# Side-chain swaps in a minibinder for biotin carboxyl carrier protein

The target is the biotin carboxyl carrier protein of acetyl-CoA carboxylase from Candidatus Pelagibacterales.

Target sequence: MVKKSIDKAPIKELAKLLKELNLTEISYKEGDFAVSVSRGNIQTVSQASSSETKVDPTNKQEKNYKNDPRAIKAPMVGTVYLQPEPGANKFVNKGDQVKSGQTLMVIEAMKTMNPIESNLQGKLTKILVENEQAVEFGQPLMLIE

Starting binder sequence: GMYQEMLIAMIREAIAKARKNLADYAYYKEMARKSGSGFDKKELKIKAWMAHEMFKMDKREAIALFDELLAQ

Predicted starting complex, target first:
């Protein structure tokens, strides 16, 4: 282990930049909250999703939907997110009526978040993947009828 | 040395990416706040969430590289 001093200017500069990132993030997150609440109390978002988010887990026994024109298919390899955070409302739920252009889910690929929009209008009848599931190009994700 | 200089450059790049994604987060949050449409508002909130997630990825990378630099 080198006994070198920790008084390196580049290290101090980088630490300062990281701290500034954190402070800026806090400022942006609190700005909207401060307008609505102000005065030192923090109001948690009270959006309770249904306690039983039991979605039909169809990923292991489903038939071939690859050629089904009603199926929304993965445009890329990546990881699927059906909701923004654990405990948050899903972007869409089974049984929902969806519009053309509506975001159904997001696929993370190569540190990029890619919204998957419906090109169909109709009822979301099946969700064929689970949250945070890895998917492949062309893999059926949802069925819109 | 050269490895340390490479780490410093990579950290600076990750911070720059994080800063851009954080600006996008703020932009979409503000656009969602101003939106009067329920559908448009929801879509803008999703864009804000995506930008914030990418910021967190870049910040995590910068911190990991910073820890590596400190271990030198």
């Amino acid at each position: 282990m080198v006994k070198k001093s920790i008084d390196k200017a580049p290290i101090k500069e980088l630490a300062k930049l990281l701290k500034e990132l954190n402070l800026t993030e806090i400022s942006y997150k609190e700005g909207d909250f401060a307008v609505s609440v102000s005065r030192g109390n923090i109001q948690t978002v009270s959006q309770a999703s249904s306690s039983e988010t039991k979605v039909d887990p169809t990923n292991k026994q489903e038939k071939n939907y690859k050629n089904d024109p009603r199926a929304i298919k993965a445009p890329m390899v990546g990881t699927v997110y059906l909701q923004p955070e654990p405990g948050a409302n899903k972007f869409v739920n089974k049984g929902d009526q969806v519009k053309s252009g509506q975001t159904l889910m997001v696929i993370e690929a190569m540190k990029t978040m890619n919204p998957i929009e419906s090109n169909l209008q109709g009822k979301l009848t099946k969700i064929l993947v689970e949250n945070e599931q890895a998917v492949e190009f062309g893999q059926p994700l949802m069925l819109i009828e | 040395g050269m490895y340390q200089e490479m780490l410093i450059a990579m950290i600076r790049e990750a911070i720059a990416k994080a800063r851009k994604n954080l600006a996008d987060y703020a932009y979409y949050k503000e656009m969602a706040r101003k939106s009067g449409s329920g559908f448009d508002k929801k879509e803008l909130k999703i864009k804000a969430w995506m930008a914030h997630e990418m910021f967190k990825m870049d910040k995590r990378e910068a911190i990991a590289l910073f820890d590596e630099l400190l271990a030198q």

All structures and binding changes here are computational predictions, not measurements.

## L22S and E43L

Q: Binder L22, in helix 1, rests against target T24, E25 and Y28, while binder E43, in helix 2, hydrogen-bonds to target T103. Would L22S with E43L strengthen the predicted grip?

A: No, it weakens sharply, and no reliable bound arrangement emerges. Serine offers little nonpolar surface and leucine's side chain cannot hydrogen-bond, so either swap could be responsible.

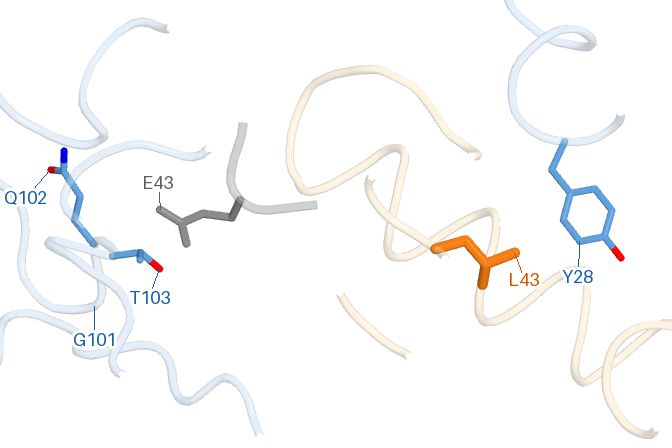
Binder E43L, overlaid on the parent's pose, near target Q102 and T103, with the old side chain gray, the new one orange and target residues blue. In every panel, a dashed line is a polar contact in that particular model; the discussion ignores those that don't recur across predictions.

## A26K and E53I

Q: Binder A26 touches target Y28, and binder E53 lies against target M113. Would A26K with E53I be worth keeping?

A: No, predicted binding falls steeply, and the binder cannot be placed with confidence. Lysine may crowd a spot that fits alanine, or branched isoleucine may sit poorly against target M113.

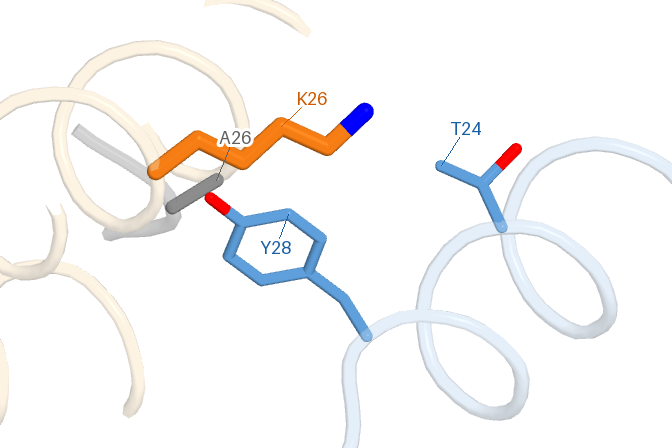
Binder A26K beside target T24 and Y28.

## I11L and F39M

Q: Binder I11 contacts target L14, and binder F39 leans on target loop residues K99 and Q102. What verdict describes the predicted effect of I11L with F39M?

A: Decline, and a large one. The complex becomes uncertain although both swaps stay hydrophobic. Shape may matter, since methionine lacks phenylalanine's flat face and leucine branches differently from isoleucine.

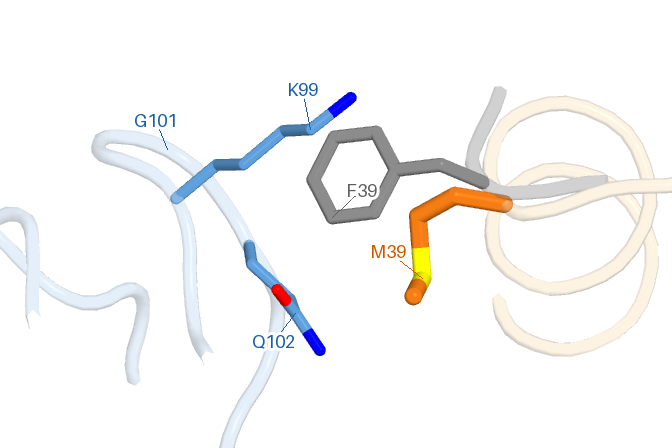
Binder F39M near target K99, G101 and Q102.

## F39D and E43K

Q: Binder F39 and E43 hold the target loop around K99, Q102 and T103. Does F39D with E43K weaken or strengthen modelled binding?

A: It weakens it greatly, leaving no dependable docking. Losing the ring and the hydrogen-bonding carboxylate together probably releases this loop.

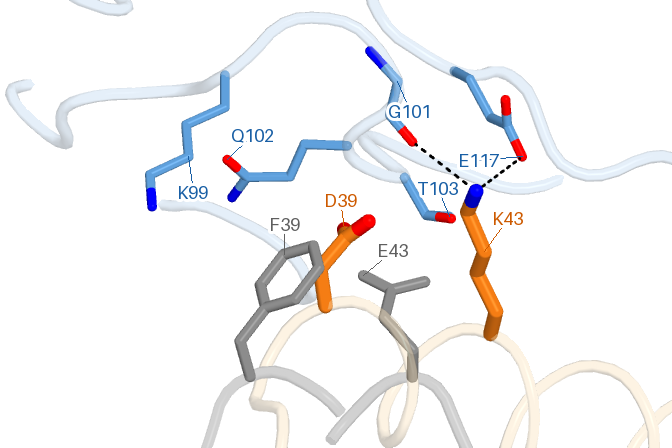
Binder F39D and E43K near target K99, Q102, T103 and E117.

## F66D and L69E

Q: Late in helix 2, binder F66 covers target I11, L14, A15 and L18, while binder L69 grazes target I11 and L14. Would F66D with L69E tighten the predicted hold?

A: No, it stays roughly level, and the parent sequence stands. Binder D66 only brushes target I11, while binder E69 settles against it. The contacts do not explain why losing so much hydrophobic cover costs so little.

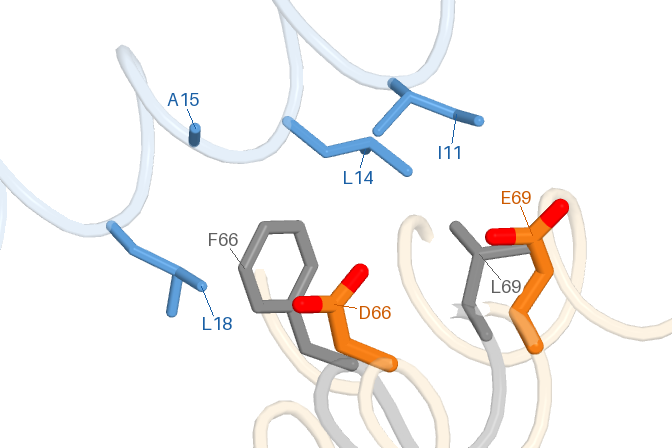
Binder F66D and L69E beside target I11, L14, A15 and L18.

## R12S and E53K

Q: Binder R12 forms a salt bridge with target E13, and binder E53 touches target M113. Would R12S with E53K be worth adopting?

A: Yes, predicted binding improves, and this candidate becomes the parent sequence. Binder S12 gives up the bridge and just skims target L14, while binder K53 reaches target Y81 as well as M113. Lysine's long, flexible stem may suit that surface, though neither swap is tested alone.

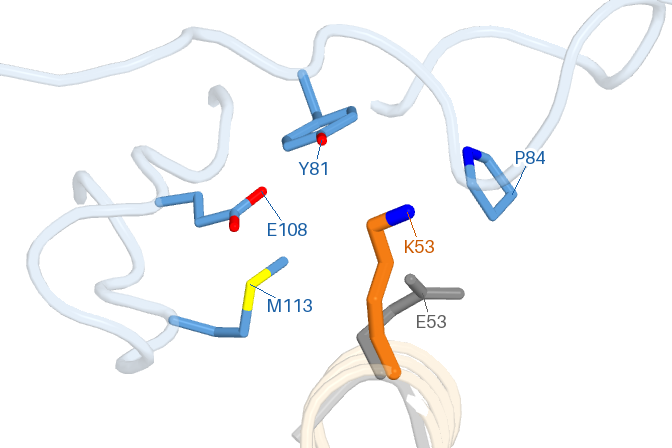
Binder E53K among target Y81, P84, E108 and M113.

## S12Y, R19K and H52Y

Q: Binder S12 skims target L14, and binder R19 grazes target L17, E20 and L21. Binder H52 hydrogen-bonds to target E25 and touches target K29. What verdict sums up the predicted effect of S12Y, R19K and H52Y?

A: Improvement, and all three enter the parent sequence. Binder Y12 hydrogen-bonds to target E13 and covers target L14 and L17. Binder K19 meets target L21, binder Y52 preserves histidine's contacts, and binder K56 gains a salt bridge to target E25. Tyrosine plausibly suits a helix that mixes leucines with glutamates, but the credit cannot be divided.

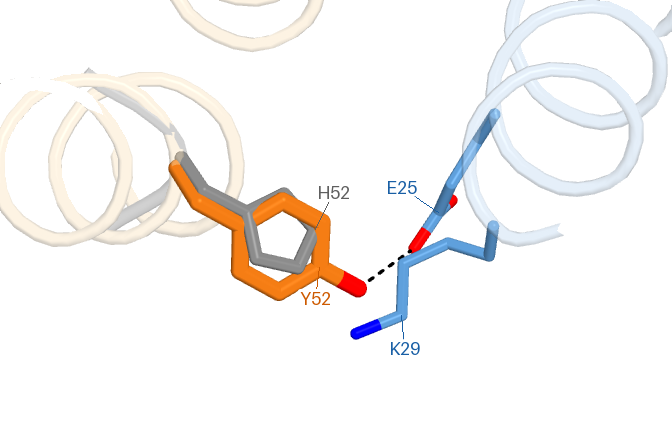
Binder H52Y beside target E25 and K29.

## Q4F and A18G

Q: Binder Q4 lightly touches target I6, and binder A18 sits against target L21. Does Q4F with A18G weaken or strengthen predicted binding?

A: It weakens it severely, and no trustworthy complex forms. Glycine removes a methyl contact and may loosen helix 1, although the bulky phenylalanine could also interfere.

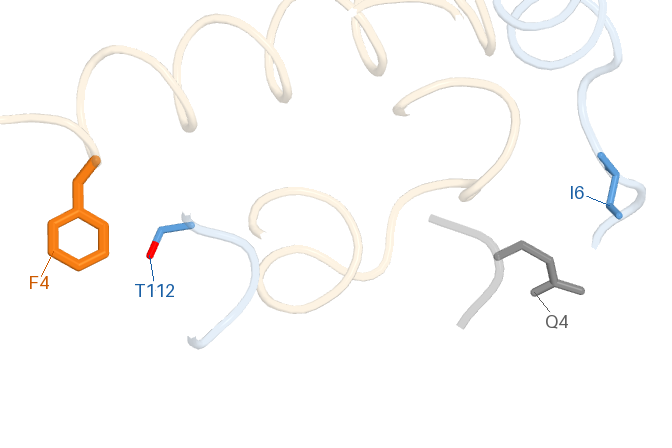
Binder Q4F, overlaid on the parent's pose, near target I6 and T112.

## I11T and K42R

Q: Binder I11 touches target L14, while binder K42 lies against target F91 and hydrogen-bonds to its backbone. Would I11T with K42R strengthen the modelled grip?

A: Yes, it strengthens, and both swaps join the parent sequence. Binder T11 still meets target L14. Binder R42 hydrogen-bonds to the backbones of target F91 and T103 and rests on target Q102. Arginine's broad guanidinium group probably helps link these loops, though threonine may also contribute.

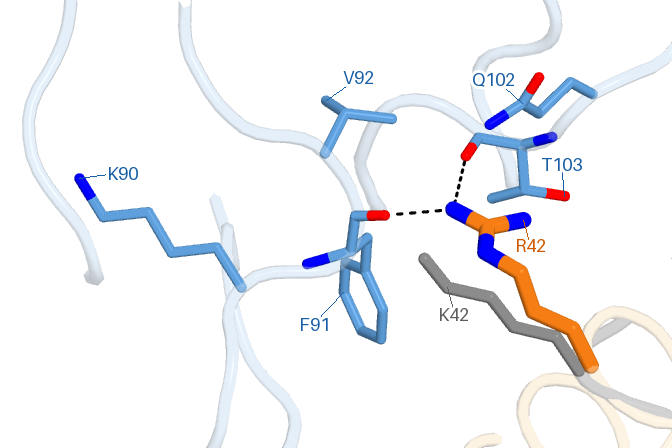
Binder K42R among target F91, V92, Q102 and T103.

## R42I and K59R

Q: Binder R42 links the target's F91 and T103 backbones. Binder K59 touches target L21, hydrogen-bonds to target N22 and pairs with target E25. Would R42I with K59R be worth keeping?

A: No, predicted binding drops heavily, and the binder's position becomes uncertain. Isoleucine cannot supply arginine's hydrogen bonds, a likely cause. The swap at binder position 59 conserves charge, and its own effect is unknown.

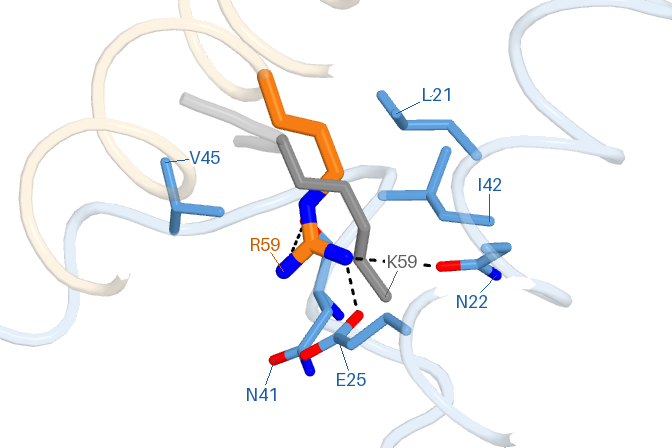
Binder K59R near target L21, N22 and E25.

## F39Y, E43D and F66Y

Q: Binder F39 and E43 hold target K99, Q102 and T103, and binder F66 covers target I11, L14, A15 and L18. What verdict captures the predicted effect of F39Y, E43D and F66Y?

A: Decline, a steep one. Binder Y66 keeps its packing and adds a hydrogen bond to the backbone of target I11. But binder Y39 and D43 make no lasting contact, and binder R42 lets go of target Q102 and T103. The trouble seems to lie at this loop, where aspartate may be too short or the added hydroxyl unwelcome.

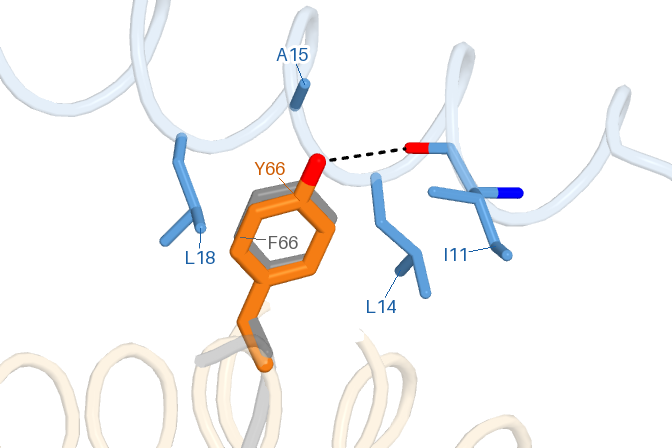
Binder F66Y beside target I11, L14, A15 and L18.

## Q4L and R42I

Q: Binder Q4 now rests on target I6, and binder R42 engages target F91, Q102 and T103. Does Q4L with R42I weaken or strengthen predicted binding?

A: It weakens it greatly. Binder L4 still meets target I6, but binder I42 finds no stable partner, and binder M54 and M57 lose target T112 and M113, respectively. Both candidates carrying R42I fall sharply, suggesting that this position needs a long hydrogen-bond donor.

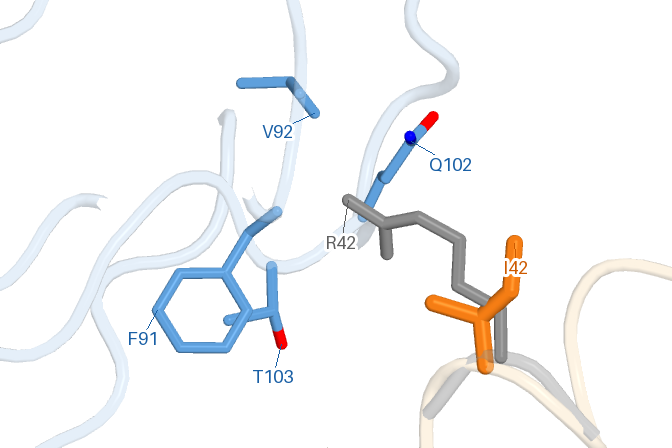
Binder R42I near target F91, V92, Q102 and T103.

## T11L and Y52N

Q: Binder T11 touches target L14, while binder Y52 lies along target E25 and K29 and hydrogen-bonds to the glutamate. Would T11L with Y52N strengthen the computed grip?

A: No, it weakens, and the parent sequence stays. Binder L11 still touches target L14. Binder N52 hydrogen-bonds to target K29 but loses the ring's packing and the bond to target E25, perhaps for lack of reach.

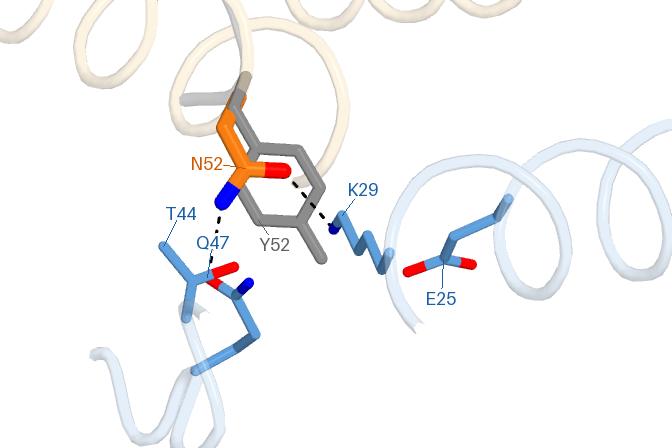
Binder Y52N near target E25 and K29.

## Y52H and F55W

Q: Binder Y52 spans target E25 and K29, and binder F55 lies against target L21 and E25. Would Y52H with F55W be worth adopting?

A: No, predicted binding declines sharply. Binder H52 makes no consistent contact, binder W55 retains only target E25, and binder K56 loses its salt bridge. Histidine engages the target in the starting design, so the larger tryptophan may be disturbing this cluster.

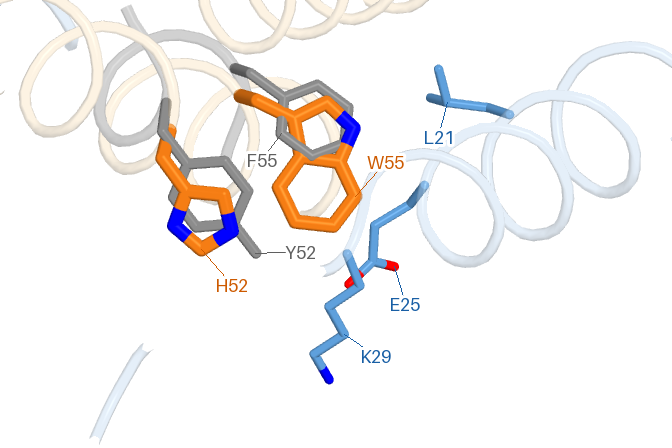
Binder Y52H and F55W near target L21, E25 and K29.

## I8F and K59A

Q: Binder I8 touches target P10, and binder K59 engages target L21, N22 and E25. What verdict describes the predicted effect of I8F with K59A?

A: Decline, by a wide margin. Binder F8 reaches target L14 as well as P10, but binder Y12 loses target E13, and binder A59 merely brushes target L21. Removing lysine's salt bridge and hydrogen bond probably hurts, and the new ring may displace its neighbors.

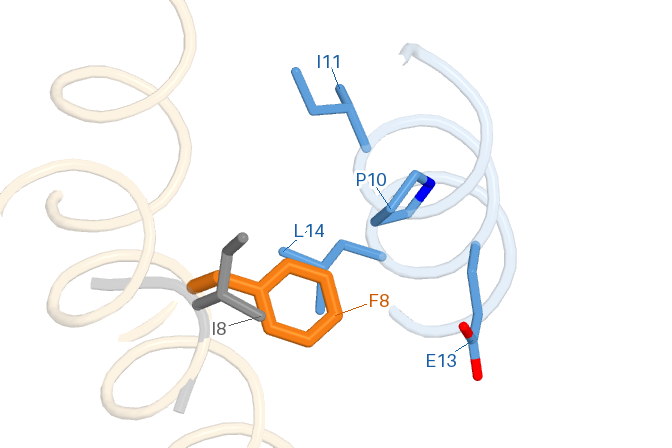
Binder I8F among target P10, I11, E13 and L14.

## M50D and F55K

Q: Binder M50 nestles against target V106, M113 and P115, and binder F55 covers target L21 and E25. Does M50D with F55K weaken or strengthen modelled binding?

A: It weakens it drastically, with no credible placement of the binder. Both swaps put charges against nonpolar side chains, and burying aspartate is likely to be especially costly.

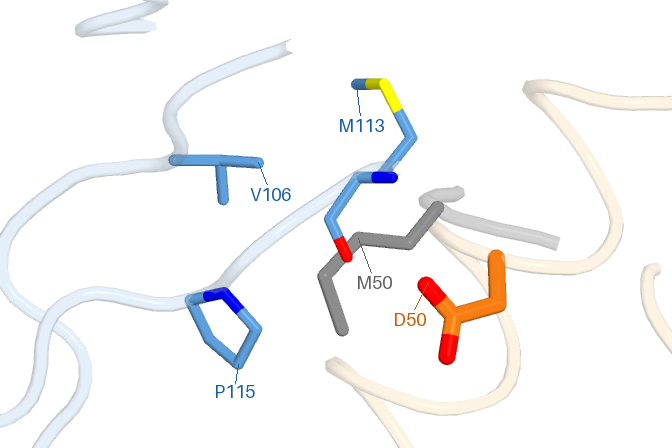
Binder M50D, overlaid on the parent's pose, near target V106, M113 and P115.

## T11I and Y12K

Q: Binder T11 touches target L14, while binder Y12 hydrogen-bonds to target E13 and covers target L14 and L17. Would T11I with Y12K strengthen the predicted grip?

A: No, it weakens, and neither swap is kept. Binder I11 and K12 each touch only target L14, with no salt bridge to target E13. Losing tyrosine's broad contact is a plausible cause, though the return to isoleucine may matter too.

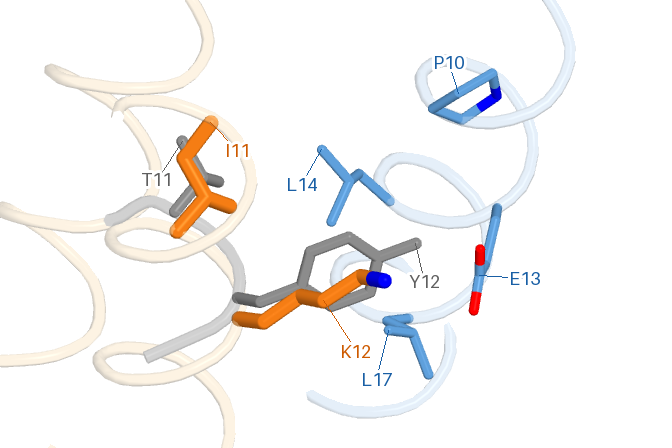
Binder T11I and Y12K near target P10, E13, L14 and L17.

## What the target wants from a binder

The best design carries I11T, R12Y, R19K, K42R, H52Y and E53K. It has a confidently modelled interface and is predicted to bind far better than the start.

Final binder sequence: GMYQEMLIAMTYEAIAKAKKNLADYAYYKEMARKSGSGFDKRELKIKAWMAYKMFKMDKREAIALFDELLAQ

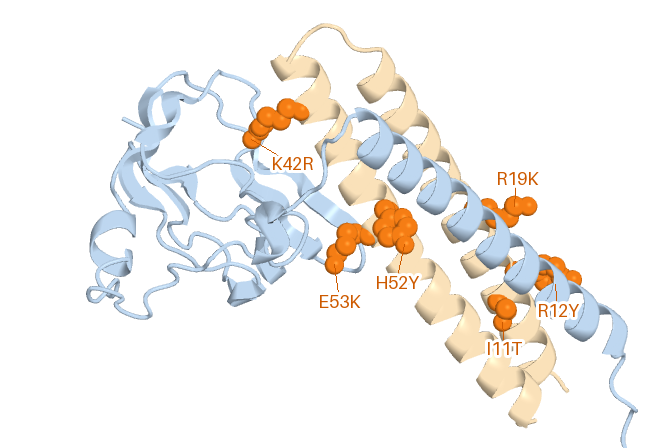
The final complex, with the target pale blue, the binder pale orange and the changed side chains as orange spheres.

Because every candidate combines swaps, single-position preferences remain inferences. Along the target's helical stretch from L14 to Y28, the predictions favor nonpolar packing from binder I15, A18, L22, A26 and F55, with the smaller threonine at binder position 11. They favor tyrosines at binder positions 12 and 52 to pack and hydrogen-bond against target E13 and E25, and lysines at binder positions 56 and 59 to pair with target E25.

On the target's strands and loops, the predictions favor hydrophobic binder I46, W49, M50 and M54 over the surface around target F91, V106 and M113, with binder K53 alongside. The target loop from K99 to T103 appears to want binder F39's ring and the long hydrogen-bonding side chains of binder R42 and E43.

The predictions disfavor even conservative changes to that loop-binding trio, along with candidates that put charge at binder positions 50 and 55, glycine at 18 or alanine at 59. Binder F66 appears more forgiving despite its broad contact, so how much a residue touches is an imperfect guide to how much it matters.